Biochemist: The target is an ArsR family transcriptional regulator from Ilyobacter: MIIDDFQIKVFKALGHPVRFAIVKKLLEGERCVCQLQEDVDFSQSNLSQHLKILKNSGVLSSEKKGLNVHYKIKRDEIIEVIRLVESFVKKDILEMAEGMK

The starting minibinder is: SEAELQAEVDKTLDQLQAYDQAAQKLLIATLSKKLADEARSVISQLDDMKDELLDNPGKLDQAEKLAAESKAAVESIRARQ

In silico complex, binder last:
Amino acid sequence: MIIDDFQIKVFKALGHPVRFAIVKKLLEGERCVCQLQEDVDFSQSNLSQHLKILKNSGVLSSEKKGLNVHYKIKRDEIIEVIRLVESFVKKDILEMAEGMK
Amino acid sequence: SEAELQAEVDKTLDQLQAYDQAAQKLLIATLSKKLADEARSVISQLDDMKDELLDNPGKLDQAEKLAAESKAAVESIRARQ
Repeated sequence: MIIDDFQIKVFKALGHPVRFAIVKKLLEGERCVCQLQEDVDFSQSNLSQHLKILKNSGVLSSEKKGLNVHYKIKRDEIIEVIRLVESFVKKDILEMAEGMK
Repeated sequence: SEAELQAEVDKTLDQLQAYDQAAQKLLIATLSKKLADEARSVISQLDDMKDELLDNPGKLDQAEKLAAESKAAVESIRARQ
């Protein structure tokens, strides 16, 4: 199904450590490229390429505000998915730790 | 030289993304399962190579080869659609 192809694109975009870190920083609201670049874990030359991948997948949208480009998570549903995945991962980690007692 | 390598990496990443988007448009537009599967294969390879090249600039030669192959594949799919 064509819907599957778009879903896969979204998950592939999220499934990279650098892109996931970018998306995590955007959970609380939009940021300009300069604010994202303050995180030294990103190669400065690679940040714009990762942002392009995220935008082209439909995870992020961008808006030019004056001379700066701002990025945000395009839809609240994406935020919800990330938070749900965080929730069940925390439960699984807790169960693993308790099983080791 | 390092700046020159990064400029070539960025240029190649832009090409991979452009062919990715072109293949996506063909996937959406086609009614042929065969052509859809060919577009999916192109998209999958391009997605993998973008990450490989971002993670390792030493992949530049392989990425340039894939860009050329993807251009040809997109053109072939478009012509048969």

Structural biologist: All structures and outcomes here are computed, with nothing measured at the bench.

Biochemist: In the binder, do phenylalanine in place of Leu27, phenylalanine in place of Ser44, glutamate in place of Asp51 and asparagine in place of Leu54 weaken binding?

Structural biologist: Yes, predicted binding falls sharply, leaving no reliable pose. Leu54, on the second helix, normally rests against target Asn46, Gln49 and His50, and Asp51 pairs with target Arg19. Disturbing either could contribute.

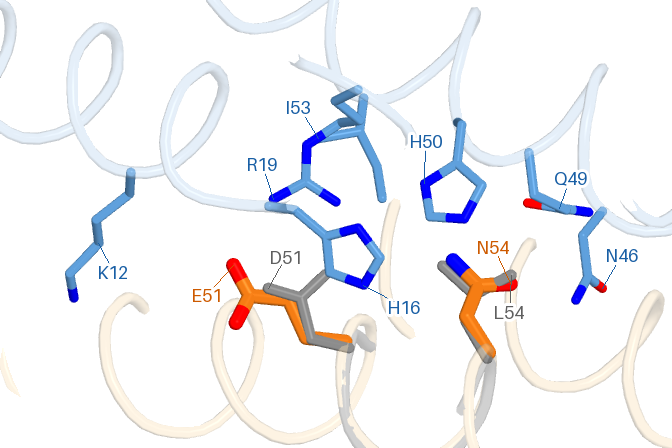
Asn54 and Glu51 are overlaid on the parent's pose near target Arg19 and His50, with old side chains gray, new ones orange and target residues blue. Each close-up shows one of several predicted models, with close polar atoms joined by dashes; only those that persist from model to model count as bonds in the text.

Biochemist: Would valine in place of Gln24, histidine in place of Arg40 and asparagine in place of Asp55 tighten or loosen the grip?

Structural biologist: Loosen it greatly in the prediction, with no dependable placement. Histidine, mostly neutral, probably cannot maintain Arg40's salt bridge to target Asp5.

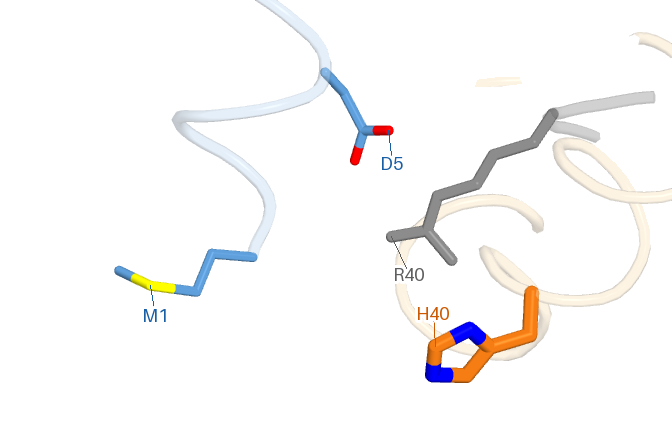
Histidine in place of Arg40 is overlaid near target Asp5.

Biochemist: Is lysine in place of Ile28 tolerated without loss of affinity?

Structural biologist: Yes, predicted affinity even improves greatly, making this the parent for further substitutions. Both side chains touch target Phe6 from the first helix. Binder Asp47 gains a salt bridge to target Lys12, but the local contacts don't explain the improvement.

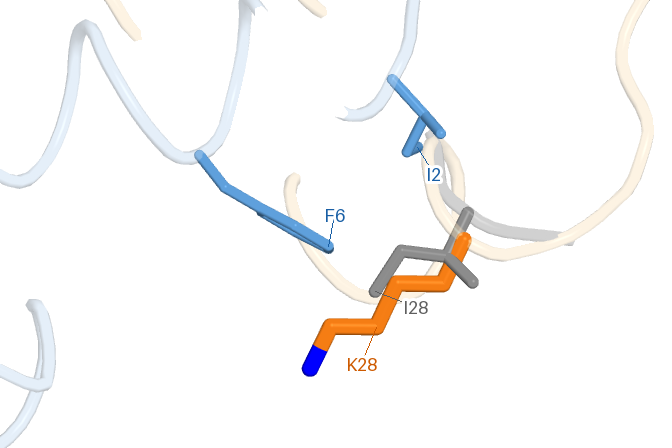
Lysine in place of Ile28 appears with target Ile2 and Phe6.

Biochemist: Do glycine in place of Leu13, leucine in place of Gln17 and asparagine in place of Asp20 weaken binding?

Structural biologist: Yes, modelled binding is much weaker. Leu17 adds contact with target Lys52, but Gly13 hardly reaches target Gln49, and binder positions 20 and 47 both lose salt bridges to target Lys9, which may outweigh that gain.

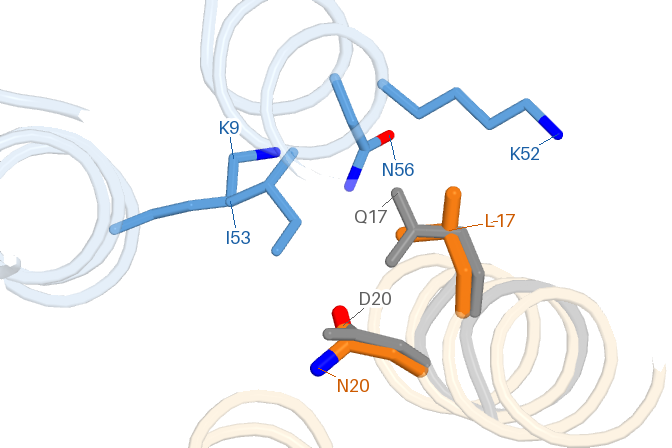
The new Leu17 and Asn20 appear with target Lys9 and Lys52.

Biochemist: Would serine in place of Leu13, tyrosine in place of Leu27, valine in place of Lys28 and tyrosine in place of Asp47 tighten or loosen the grip?

Structural biologist: A far looser grip is predicted, with the pose uncertain. Among several possible causes, tyrosine lacks the charge that pairs Asp47 with target Lys9 and Lys12.

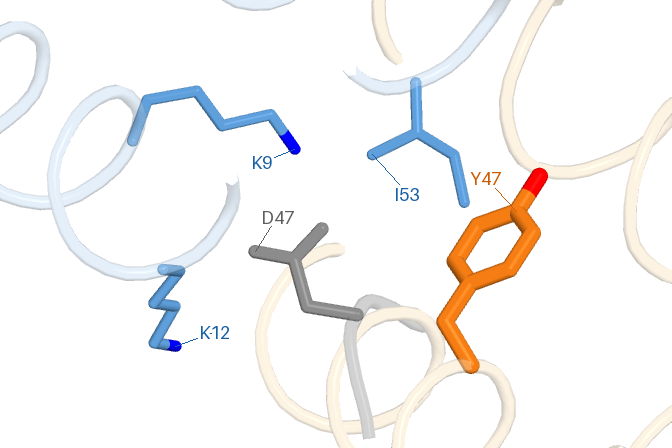
Tyrosine in place of Asp47 is overlaid near target Lys9 and Lys12.

Biochemist: Are glycine in place of Leu13, leucine in place of Gln17 and glutamine in place of Lys50 tolerated?

Structural biologist: Yes, computed affinity improves, and this becomes the parent. Leu17 lies against target Lys52, Ile53 and Asn56. Gln50 still touches target Ile53 while removing a positive charge beside target Lys9. Compared with the earlier Gly13 and Leu17 design, relieving that repulsion, keeping Asp20, or both may make the difference.

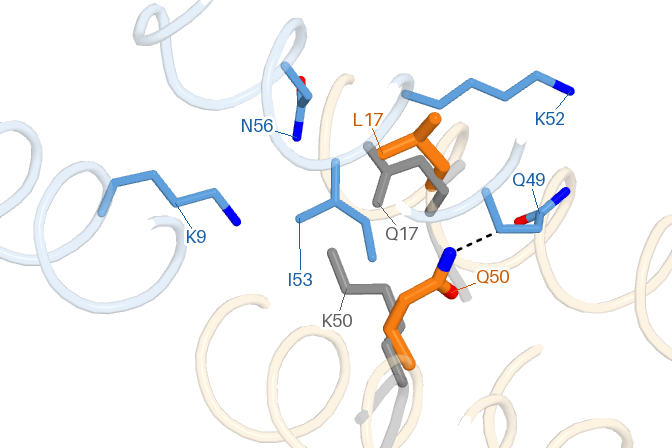
The new Leu17 and Gln50 appear with target Lys9 and Ile53.

Biochemist: Do lysine in place of Gln21, threonine in place of Asp47 and asparagine in place of Asp51 weaken binding?

Structural biologist: Yes, they are predicted to. The aspartates' salt bridges to target Lys9, Lys12 and Arg19 give way to hydrogen bonds with Lys9 and Arg19, probably a poorer match for this basic patch. Position 21 also loses its hydrogen bond to target Asn56.

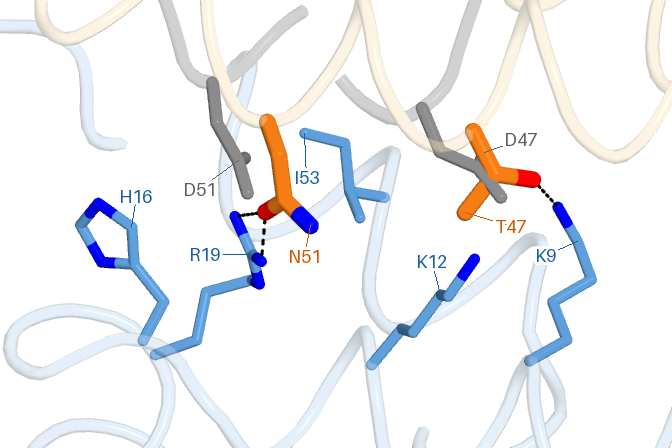
The new Thr47 and Asn51 appear with target Lys9 and Arg19.

Biochemist: Would leucine in place of Val9, glutamate in place of Asp14, arginine in place of Leu17 and lysine in place of Asp20 tighten or loosen the grip?

Structural biologist: Loosen it severely, by prediction, and no convincing complex forms. Arg17 and Lys20 might be repelled by target Lys52 and Lys9, which their predecessors contact.

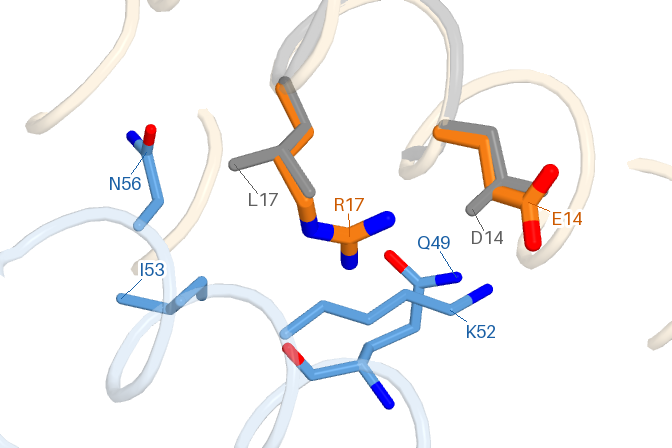
The new Arg17 and Glu14 are overlaid near target Gln49 and Lys52.

Biochemist: Are phenylalanine in place of Asp14, methionine in place of Leu16, asparagine in place of Asp20 and glutamate in place of Gln24 tolerated?

Structural biologist: Yes, predicted affinity rises, and all four carry forward. Phe14 trades polar bonds for packing against target Gln49 and Lys52, whose carbon stems may suit a ring. Asn20 holds target Lys9 by a hydrogen bond instead of a salt bridge, Glu24 only grazes the target, and Met16 makes no lasting contact. None can take sole credit.

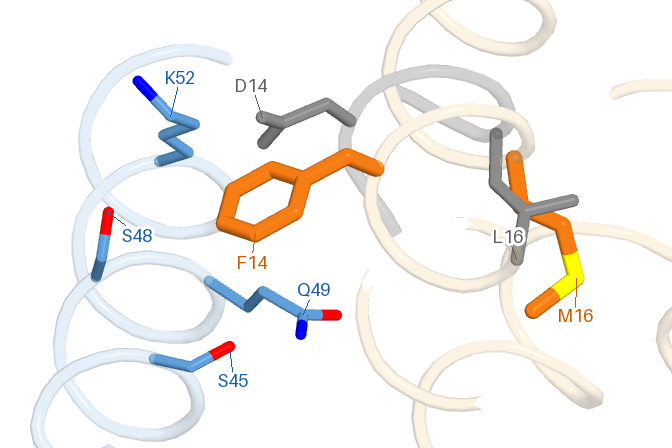
The new Phe14 and Met16 appear with target Gln49 and Lys52.

Biochemist: Do valine in place of Glu24, tyrosine in place of Arg40 and serine in place of Asp55 weaken binding?

Structural biologist: Yes, computed binding weakens. Val24 gains packing against target Phe6 and Lys9, but Arg40's salt bridge to target Asp5 and Asp55's hydrogen bond to target His16 disappear, as does binder Asp47's bridge to target Lys12.

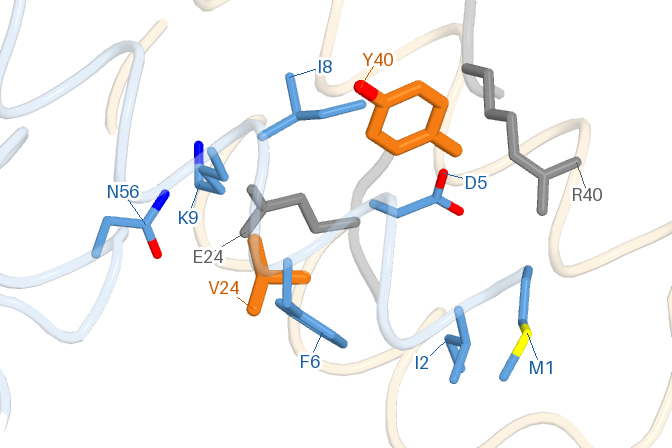
The new Val24 and Tyr40 appear with target Asp5 and Phe6.

Biochemist: Would glutamate in place of Leu17, aspartate in place of Gln21, valine in place of Ile43 and phenylalanine in place of Leu54 tighten or loosen the grip?

Structural biologist: The expected grip is far looser, with no trustworthy pose. Glutamate may fit poorly where Leu17 meets hydrophobic target Ile53, and phenylalanine may crowd Leu54's site.

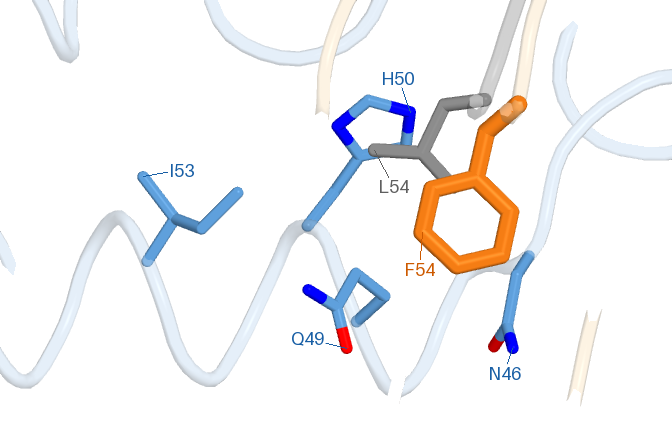
Phenylalanine in place of Leu54 appears with target Gln49 and His50.

Biochemist: Are asparagine in place of Lys28, valine in place of Ile43, glutamate in place of Asp47 and glutamine in place of Asp51 tolerated?

Structural biologist: No, much predicted affinity is lost. Asn28 leaves target Phe6 for the target's Met1 backbone, Glu47 bridges only target Lys12, and Gln51 replaces the salt bridge to target Arg19 with hydrogen bonding. Side-chain length may matter alongside charge.

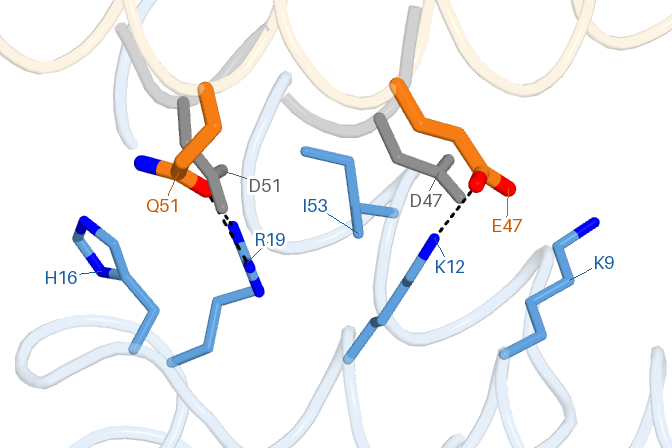
The new Gln51 and Glu47 appear with target Lys12 and Arg19.

Biochemist: Do aspartate in place of Phe14, isoleucine in place of Lys28 and alanine in place of Gln50 weaken binding?

Structural biologist: Yes, modelled binding drops steeply, although Asp14 regains its polar bonds to target Gln49 and Lys52. Contacts at binder positions 28 and 50 hardly change, but undoing the favorable Lys28 substitution probably contributes.

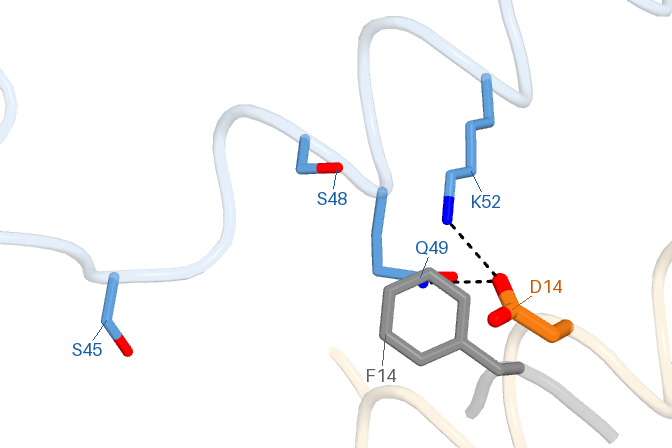
Aspartate in place of Phe14 appears with target Gln49 and Lys52.

Biochemist: Would alanine in place of Leu54 tighten or loosen the grip?

Structural biologist: Loosen it greatly, the prediction says. Alanine keeps contact with target His50 but loses target Asn46 and Gln49, suggesting that leucine's larger hydrophobic side chain fills this site.

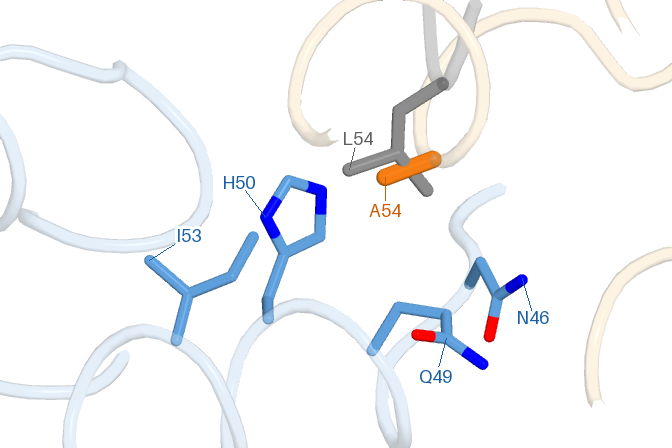
Alanine in place of Leu54 appears with target Asn46, Gln49 and His50.

Biochemist: Are glutamate in place of Asp10, histidine in place of Phe14, tryptophan in place of Gln50 and tyrosine in place of Leu54 tolerated?

Structural biologist: No, computed affinity plunges and placement is uncertain. The large rings may crowd the site Leu54 fills, and Asp10's hydrogen bond to target Ser45 could suffer.

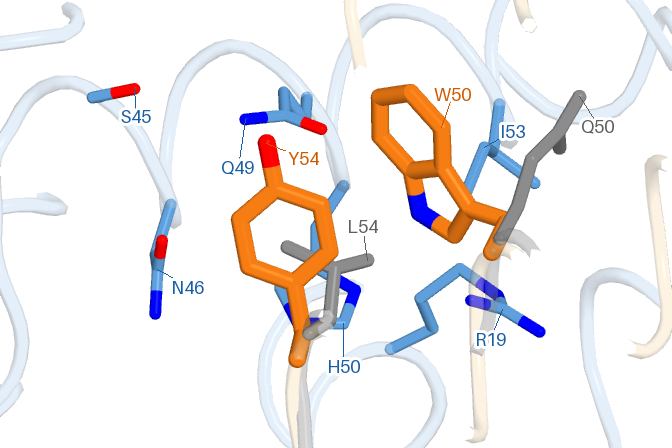
The new Tyr54 and Trp50 are overlaid near target His50 and Ile53.

Biochemist: Does glutamate in place of Gln21 weaken binding?

Structural biologist: No, predicted binding looks unaffected, and the parent stays. The hydrogen bond to target Asn56 goes, so it seems dispensable, or is offset by a new one between binder Gln50 and target Gln49.

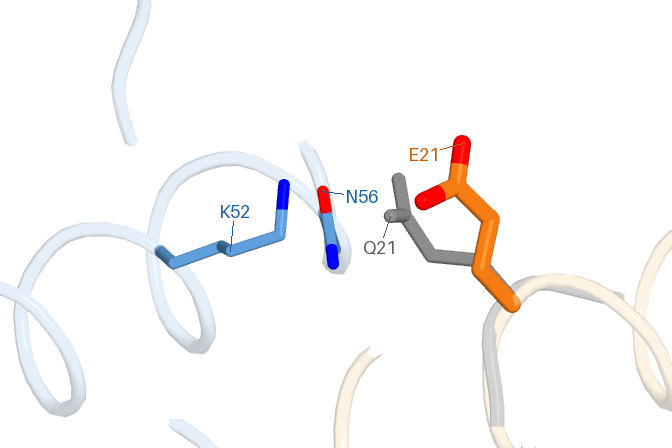
Glutamate in place of Gln21 appears with target Lys52 and Asn56.

Biochemist: Would tyrosine in place of Arg40 alone tighten or loosen the grip?

Structural biologist: Loosen it, as modelled. Tyrosine still leans on target Asp5 but forms no salt bridge, suggesting that the positive charge matters.

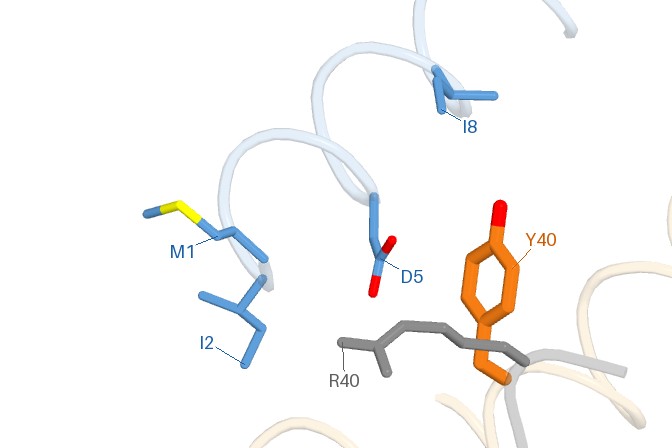
Tyrosine in place of Arg40 appears with target Asp5.

Biochemist: Are aspartate in place of Asn20, isoleucine in place of Lys28 and glycine in place of Asp61 tolerated?

Structural biologist: No, predicted affinity falls heavily. Asp20 regains its bridge to target Lys9, but binder Asp47 loses target Lys12, mirroring its gain when Lys28 arrives. Gly61, away from the interface, might destabilize the third helix.

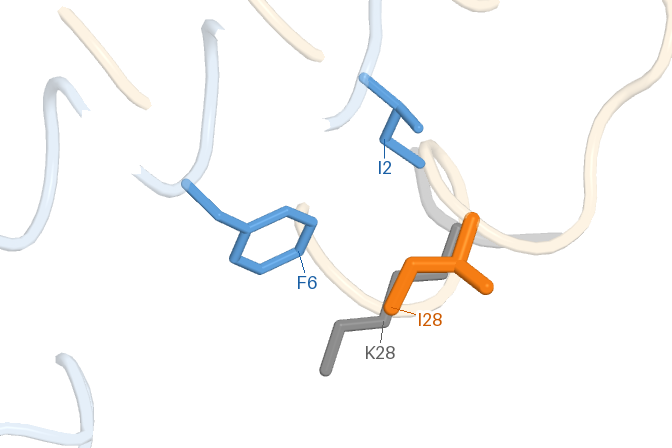
Isoleucine in place of Lys28 appears with target Ile2 and Phe6.

Biochemist: Does asparagine in place of Leu17 weaken binding?

Structural biologist: Yes, it is expected to. Asparagine gains a hydrogen bond to target Asn56 but loses packing against target Gln49 and Ile53, so nonpolar coverage seems more valuable here.

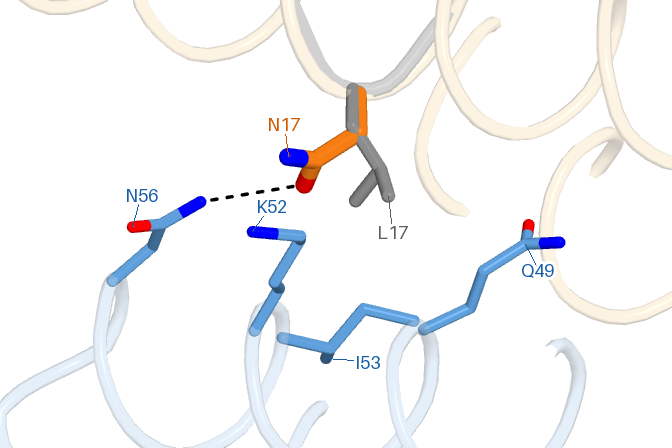
Asparagine in place of Leu17 appears with target Ile53 and Asn56.

Biochemist: Which design is best overall?

Structural biologist: The one carrying Gly13, Phe14, Met16, Leu17, Asn20, Glu24, Lys28 and Gln50, with a confidently modelled interface and far better predicted binding than the start: SEAELQAEVDKTGFQMLAYNQAAEKLLKATLSKKLADEARSVISQLDDMQDELLDNPGKLDQAEKLAAESKAAVESIRARQ

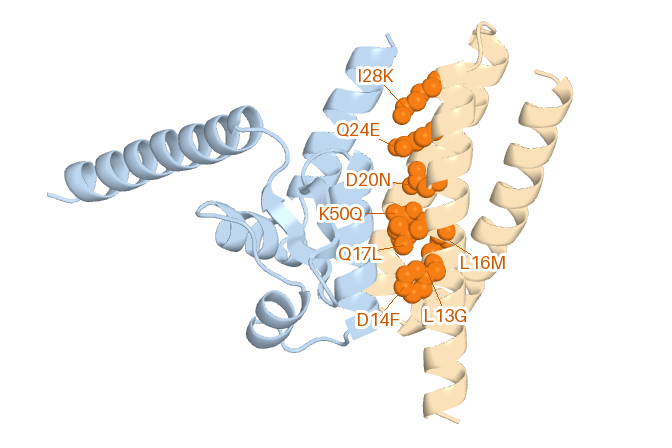
The final complex shows the target pale blue, the binder pale orange and substituted side chains as orange spheres.

Biochemist: What does this target want from a binder?

Structural biologist: The predictions favor leucines at binder positions 17 and 54, covering the target helix around Gln49, His50 and Ile53, along with lysine at 28 and arginine at 40, opposite target Phe6 and Asp5. Single substitutions support each of these.

Combined substitutions suggest aspartates at binder positions 47 and 51 for target Lys9, Lys12 and Arg19, aspartate at 55 for target His16, phenylalanine at 14 and neutral glutamine at 50. The predictions disfavor shrinking Leu54, making position 17 polar or removing Arg40's charge. Less certainly, they argue against rings at 54, neutralizing the second helix's interface aspartates, and placing positive charge beside target Lys9.